The target was an integrase DNA-binding domain-containing protein from Orientia tsutsugamushi, or possibly one domain of it. The site considered here comprised β-strands, a helical segment and a loop residue.

Target sequence: MPVKVFKFTQSALNEIKVPTKEEKIIKCRDIIQRNLLWIISYTGFRRFYLGINIGGIYYKIKIGDSPDLTVAKARKKIQQLKRDIANGINPMDERRKINKEREKKERRGLN

Starting nanobody (VHH) sequence: QVQLVESGGGMVQPGGSLRLSCAASGFSLSGSLVSWVRRAPGKGPEWVSTITDFVFNTSYAESVEGRFTISRDNAKNTLYLQMNSLKPEDTALYYCAKHTFPGRGGLRPYWGQGTQVTVSS

Structure prediction before any mutation:
Amino acid sequence: MPVKVFKFTQSALNEIKVPTKEEKIIKCRDIIQRNLLWIISYTGFRRFYLGINIGGIYYKIKIGDSPDLTVAKARKKIQQLKRDIANGINPMDERRKINKEREKKERRGLN
Amino acid sequence: QVQLVESGGGMVQPGGSLRLSCAASGFSLSGSLVSWVRRAPGKGPEWVSTITDFVFNTSYAESVEGRFTISRDNAKNTLYLQMNSLKPEDTALYYCAKHTFPGRGGLRPYWGQGTQVTVSS
């Protein structure tokens, strides 16, 4: 089944009809955040996913249920996950985050 | 040094169960995006499951959803894959993978040696 590509808004997503049992699912991809997927099943569940290719392998990682997780929050989660994947690849940046959290805890302990 | 060591593979009959383990060292599983990936004979690598730092946020390939369960024990720094209702098409070499930052040549996961799962009747 082809992936539907458009700018995600909650109203646009609400207009996607529940697929038939024969169709099983409808997959949509946000044009603003290209790694953001929204999938509706014939049973009516609606979920946001991170869809990303890493090292030639495609990952589809659940990030939340729609509409409880909003489109705006889903985009932010995708951006954070992409930064964490990119920054988790830079050990110096990861080390700095750990050191800053340790320093904050030490300062509070002194207070 | 990042190391991943998979274990728990073996031969089982269809419908059987296995639990795979992945012992991680050189990094913390908490704060990392870690996955199970498999390679079936004559096929390329296929993503199986991922666990993230989001509370209760696990993800599965459609082919295994409902049958496999990913989990981790942060105190032991170990990732698990509980595999139930195994089928012949689950036969593969199973790896755990840590996703790492893109070097100048792109994104490269760290891989273990793999553990063989064989499902045959």

All structures and outcomes were computed, and none rested on a measurement. Numbering ran sequentially along each chain rather than by an antibody scheme, and residues belong to the nanobody unless assigned to the target. Each candidate was made from, and compared with, the parent sequence, meaning the best design up to that point.

Asn57Ser, in CDR2, was predicted to leave binding essentially unchanged. Neither the starting design nor this candidate could be placed reliably on the target, and the swap was not kept.

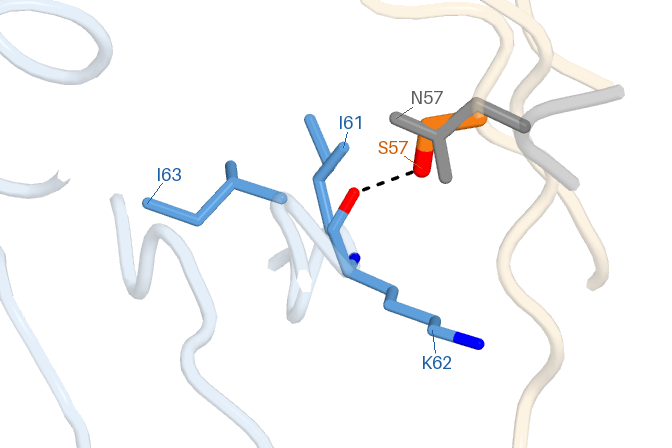
Asn57Ser is shown with target Ile61, Lys62 and Ile63, with the old side chain gray, the new one orange and target residues blue. In every panel, a dashed line is a polar contact in that particular model; the text counts only contacts that most of the models share.

Thr50Glu/Leu107Lys, in CDR2 and CDR3, was predicted to diminish binding. The pair introduced two charges, but the docking remained uncertain, so no contact could explain the decline.

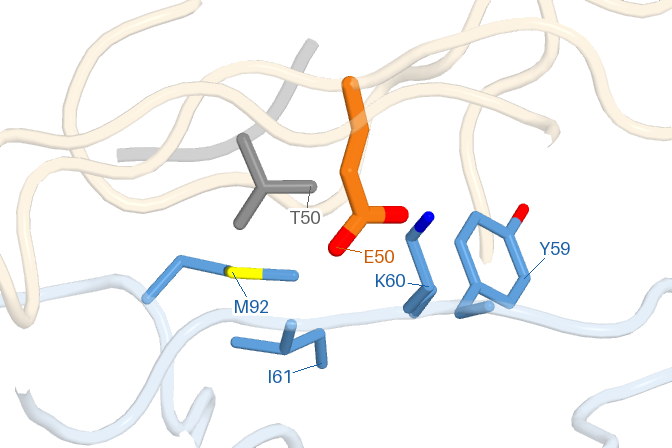
Thr50Glu is shown with target Tyr59, Lys60, Ile61 and Met92.

For Leu33His/Asn57Leu, in CDR1 and CDR2, the prediction was diminished binding. Again there was no dependable interface to interpret, and the starting design remained the parent sequence.

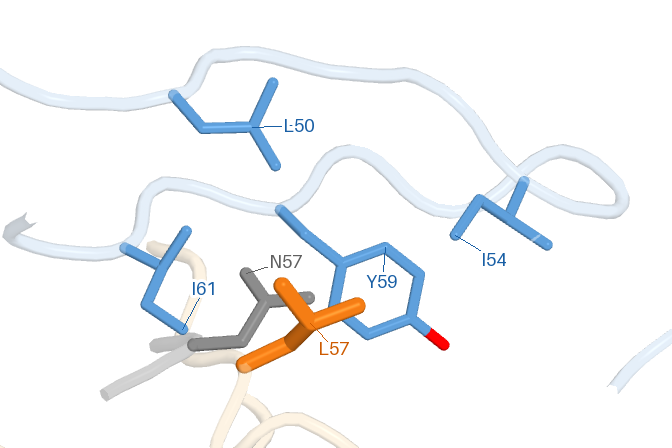
Asn57Leu is shown with target Leu50, Ile54, Tyr59 and Ile61, the old binder overlaid on the new pose.

His99Ile, in CDR3, was predicted to boost binding greatly. A well-defined complex emerged, with Ile99 resting against target Ile54 and Tyr59. A branched hydrocarbon probably suited this nonpolar strand surface better than histidine, whose polar ring is costly to bury without hydrogen-bond partners. This candidate became the parent sequence.

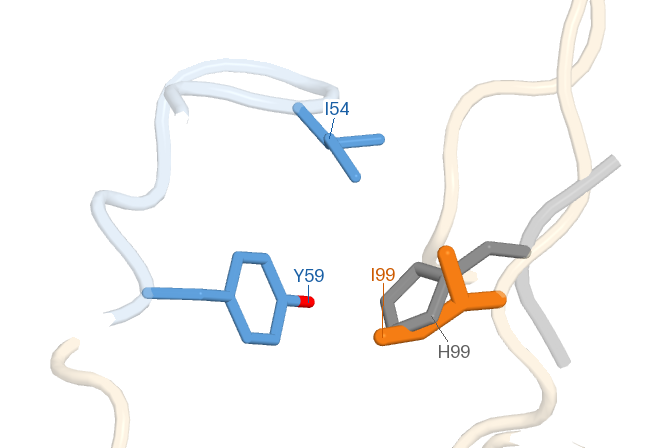
His99Ile is shown with target Ile54 and Tyr59.

Ser35Leu/Ser59Thr, in CDR1 and CDR2, was predicted to diminish binding sharply. Ser35 had grazed target Tyr59, while Ser59 had lain against target Ile61 and hydrogen-bonded to the backbone of target Lys62. The candidate lost its defined placement, perhaps through crowding, although neither swap could be blamed individually.

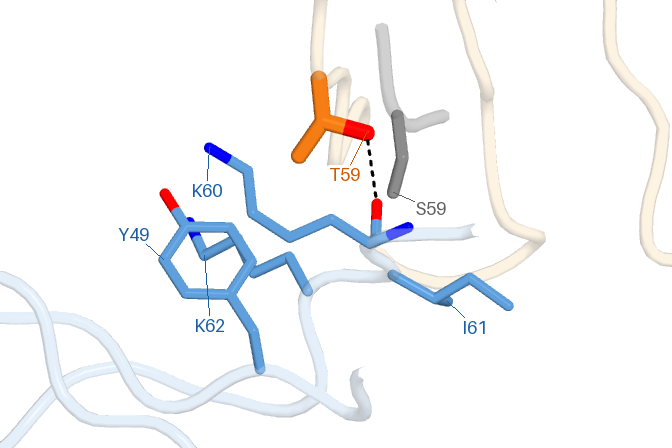
Ser59Thr is shown with target Tyr49, Lys60, Ile61 and Lys62.

Ser32Met, in CDR1, made little difference to predicted binding. Neither side chain engaged the target consistently. The nanobody shifted and Phe56 lost contact with target Asp65, apparently at little cost. The swap was set aside.

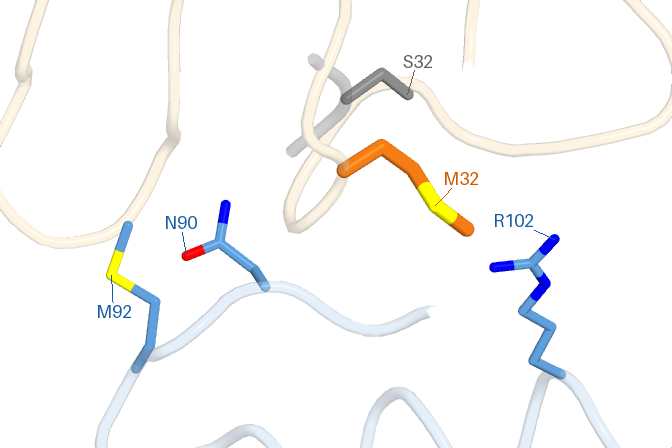
Ser32Met is shown with target Asn90, Met92 and Arg102.

Ser35Asp/Phe101Tyr was predicted to diminish binding. In the parent sequence, Phe101 of CDR3 sat against target Ile54, Ile85 and Ala86. A hydroxyl in that nonpolar patch, or a charge beside target Tyr59, may have been unfavorable, but the new docking was too uncertain to tell.

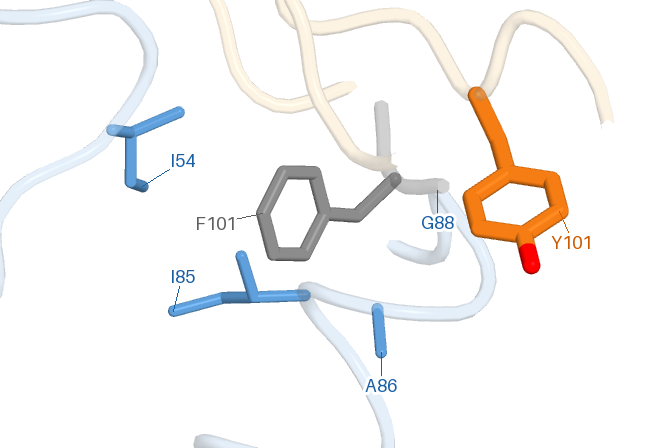
Phe101Tyr is shown with target Ile54, Ile85, Ala86 and Gly88.

With Leu33Gln/Thr50Trp, predicted binding was greatly diminished. Both original residues had met target Ile61, Leu33 only lightly, and no reliable arrangement survived their replacement. Added polarity at position 33 or bulk at position 50 could have been responsible.

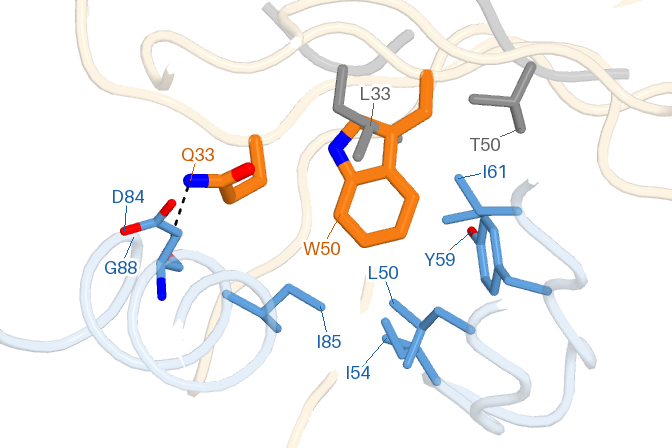
Thr50Trp and Leu33Gln are shown with target residues including Ile54, Tyr59, Ile61 and Ile85.

Lys98Thr/Leu107Tyr, in CDR3, was predicted to diminish binding. Neither original residue had a persistent contact, whereas Thr98 brushed target Tyr59, and Tyr107 met target Ile54 and Gly55, hydrogen-bonding to the latter's backbone. The nanobody moved and gained other contacts, but framework Val37 and Pro45 left target Ile57, and Trp47 left target Tyr59. These hydrophobic losses may have outweighed the gains.

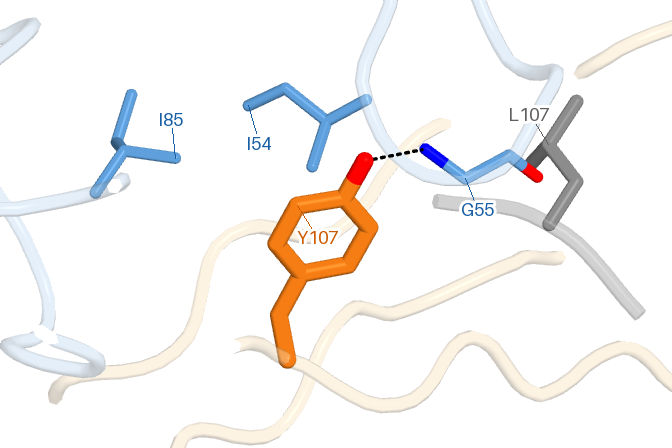
Leu107Tyr is shown with target Ile54, Gly55 and Ile85, the old binder overlaid on the new pose.

Ser32Leu/Gly105Ser left predicted binding about level and was not retained. Leu32 reached target Ile89 from a previously unengaged position, while residue 105 in CDR3 still had no regular partner. In the shifted complex, Leu107 gained target Ala86 and Ile99 lost target Tyr59, possibly an even exchange.

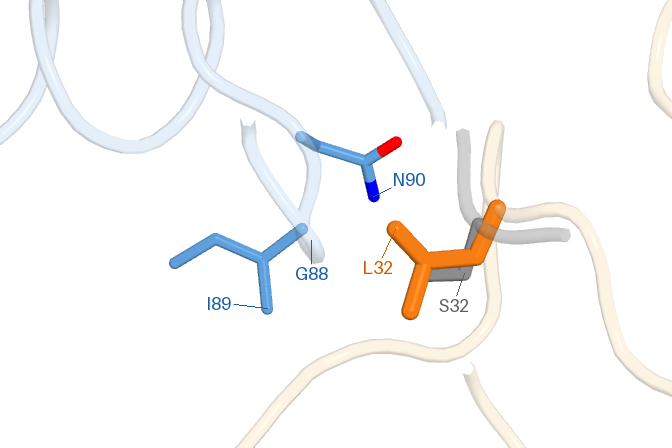
Ser32Leu is shown with target Gly88, Ile89 and Asn90, the old binder overlaid on the new pose.

Phe54Tyr/Pro102Ser, in CDR2 and CDR3, was predicted neither to boost nor to diminish binding. Phe54 had leaned on target Lys77; Tyr54 instead met target Gln80 and Leu81 and hydrogen-bonded to target Asp84. Position 102 stayed unengaged. As the nanobody moved, Pro109 reached target Ile57, but Glu62 lost a salt bridge to target Lys27. The parent sequence stood.

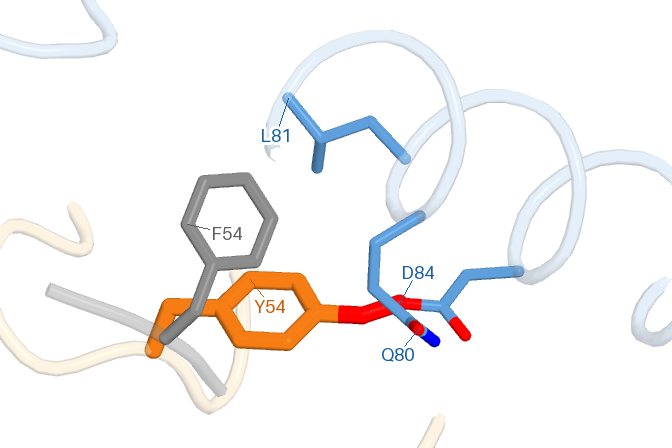
Phe54Tyr is shown with target Gln80, Leu81 and Asp84, the old binder overlaid on the new pose.

Leu107Pro/Pro109Ala was predicted to boost binding, and both swaps were carried forward. Neither position had held a stable contact, but Pro107 now bridged target Ile54 and Ile85, and Ala109 lightly touched target Ile54 and Tyr59. Relocating the proline may have reshaped CDR3 to fit between strand and helix. The nanobody also shifted: Gly31 formed a backbone hydrogen bond to target Asn90 and Ser59 bonded to the backbone of target Lys60, while Thr50 and Phe56 lost contacts.

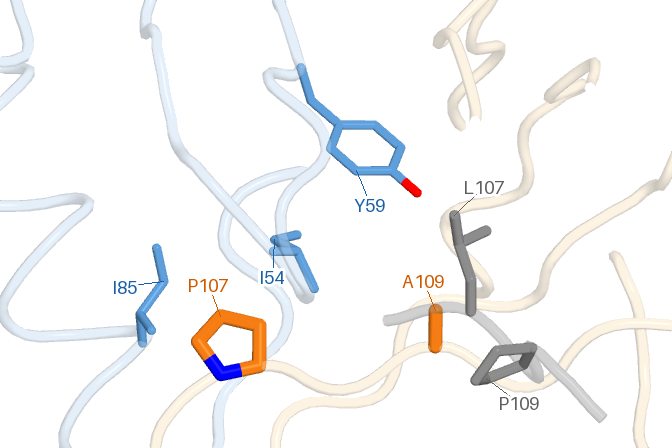
Leu107Pro and Pro109Ala are shown with target Ile54, Tyr59 and Ile85, the old binder overlaid on the new pose.

Gly103Leu, in CDR3, had no appreciable effect on predicted binding and was not adopted. Glycine had skimmed target residues Ile85 to Gly88, whereas leucine lay against target Asn87, a polar partner that probably offered little hydrophobic burial.

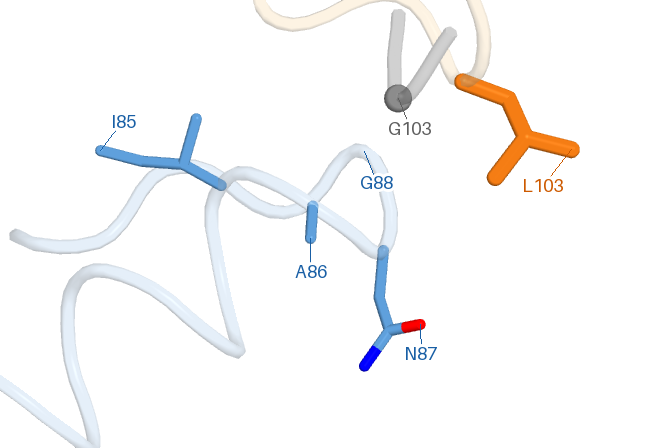
Gly103Leu is shown with target Ile85, Ala86, Asn87 and Gly88.

Asn57Met/Ile99Phe was predicted to diminish binding severely. Asn57 had made only glancing contacts with target Ile61, Lys62 and Met92, while Ile99 had been seated on target Ile54 and Tyr59. The candidate could not be docked with confidence. A rigid ring may have been too large at position 99, though that swap was not tested alone.

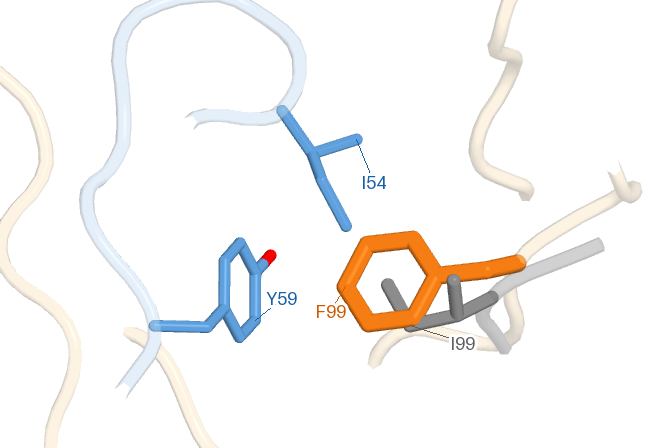
Ile99Phe is shown with target Ile54 and Tyr59, the candidate overlaid on the earlier design's pose.

Phe54Ser/Ser59Thr strongly diminished predicted binding. Phe54 had by now rested on target Glu94, and serine found no lasting partner. Thr59 kept the hydrogen bond to the backbone of target Lys60 and added contacts with target Ile61 and Lys62, while Pro45 left target Ile57. Loss of the aromatic ring was a plausible cause, but Ser59Thr had now appeared in two steep declines and could not be excluded.

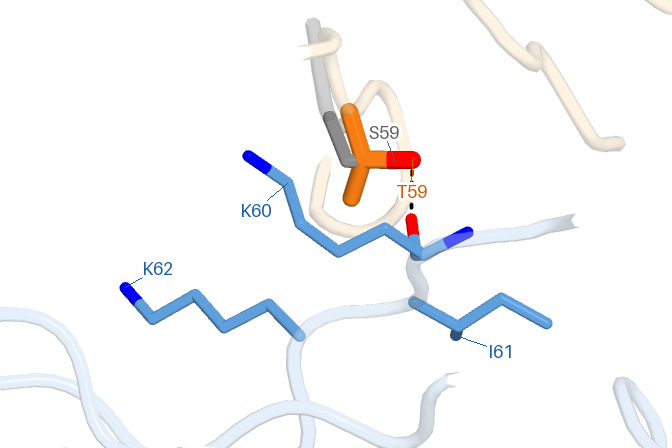
Ser59Thr is shown with target Lys60, Ile61 and Lys62.

Arg108Leu, in CDR3, was predicted to diminish binding. Both side chains merely grazed target Ile54, so local contacts did not explain the result. The nanobody shifted, with Leu33 and Thr50 gaining target Ile61, Leu33 and Thr52 leaving target Met92, and Gly31 losing its hydrogen bond.

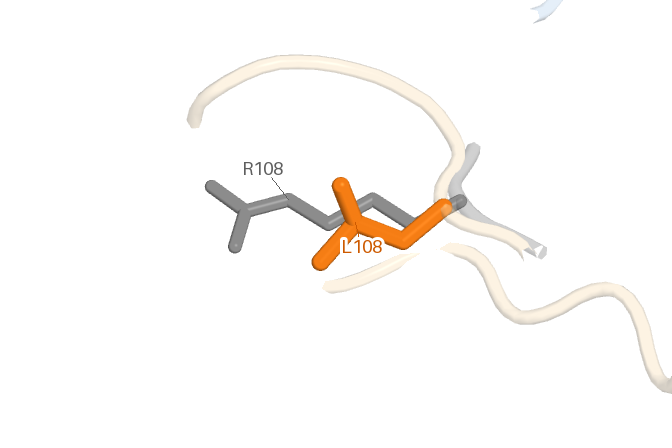
Arg108Leu is shown with the old binder overlaid on the new pose and no target residue near enough to draw.

Phe54Tyr/Asn57Ser was predicted to boost binding and gave the new parent sequence. Residue 54 exchanged target Glu94 for the nonpolar target residues Ile63, Leu81 and Met92, likely better company for a ring. Ser57 replaced the faint contacts of asparagine by lying against target Lys62 and hydrogen-bonding to its backbone. Each swap had earlier appeared in a neutral candidate, suggesting that the benefit depended on their pairing or on the altered CDR3.

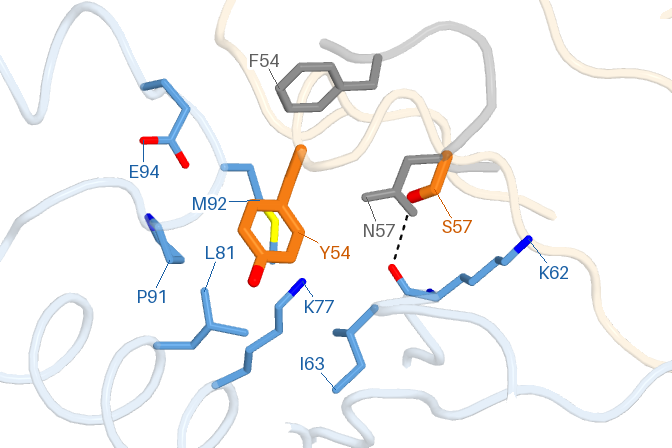
Phe54Tyr and Asn57Ser are shown with target residues including Lys62, Ile63, Leu81, Met92 and Glu94, the old binder overlaid on the new pose.

Tyr54Trp/Pro107Trp was predicted to boost binding, and the pair was kept. Trp54 retained target Ile63 and Leu81, left target Met92, and added target Leu50, Lys62 and Lys77. Trp107 retained target Ile54 and Ile85, extended to target Leu50, Ile52 and Lys82, and hydrogen-bonded to target Asn35. The broad indoles probably covered more of the nonpolar surface between strands and helix, although their contributions were not separated. The accompanying shift resembled that seen with Arg108Leu, so that movement alone seemed not to decide the outcome.

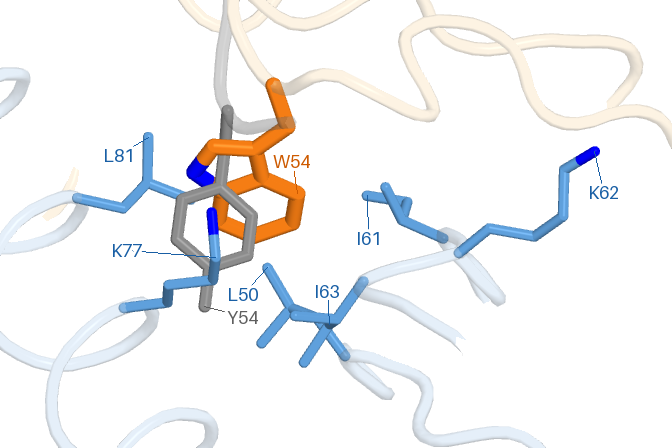
Tyr54Trp is shown with target Leu50, Ile61, Lys62, Ile63, Lys77 and Leu81, the old binder overlaid on the new pose.

This candidate was the best overall. Relative to the start it carried Phe54Trp/Asn57Ser/His99Ile/Leu107Trp/Pro109Ala, which together were predicted to boost binding greatly and gave a confidently modelled interface.

Final sequence: QVQLVESGGGMVQPGGSLRLSCAASGFSLSGSLVSWVRRAPGKGPEWVSTITDWVFSTSYAESVEGRFTISRDNAKNTLYLQMNSLKPEDTALYYCAKITFPGRGGWRAYWGQGTQVTVSS

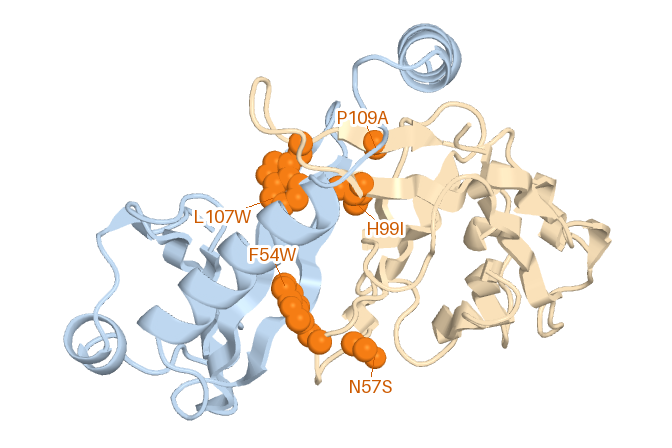
The whole final complex is shown with the target pale blue, the binder pale orange and side chains differing from the start as orange spheres.

Overall, the predictions favored a binder that covered the target's strands and adjoining helix with hydrophobic side chains. The clearest preference was for isoleucine at position 99, against target Ile54 and Tyr59, the only gain traced to a single swap. Tryptophans at 54 and 107 were favored together, each spanning strand and helix, with Phe101 on target Lys82 and Ile85 and a small Ala109 beside target Ile54. Framework Val37, Pro45 and Trp111 gathered around target Ile57, Trp47 covered target Tyr59 and Lys60, Leu33 and Thr50 met target Ile61, and Phe56 lay on target Lys62 and Gly64. Small serines appeared to suit position 35, against target Tyr59, and position 59, hydrogen-bonded to the backbone of target Lys62. Ser57 was retained but was not among the final contacts.

The predictions disfavored leucine in place of Arg108. They also argued against charge or bulk at 35 and 50, polar residues at 33, serine at 54, threonine at 59, phenylalanine at 99 and tyrosine at 101, although each of these warnings came from paired swaps. Larger side chains at 32 and 103 brought no predicted benefit, and extra contacts did not rescue candidates in which the framework lost some of its hold on target Ile57.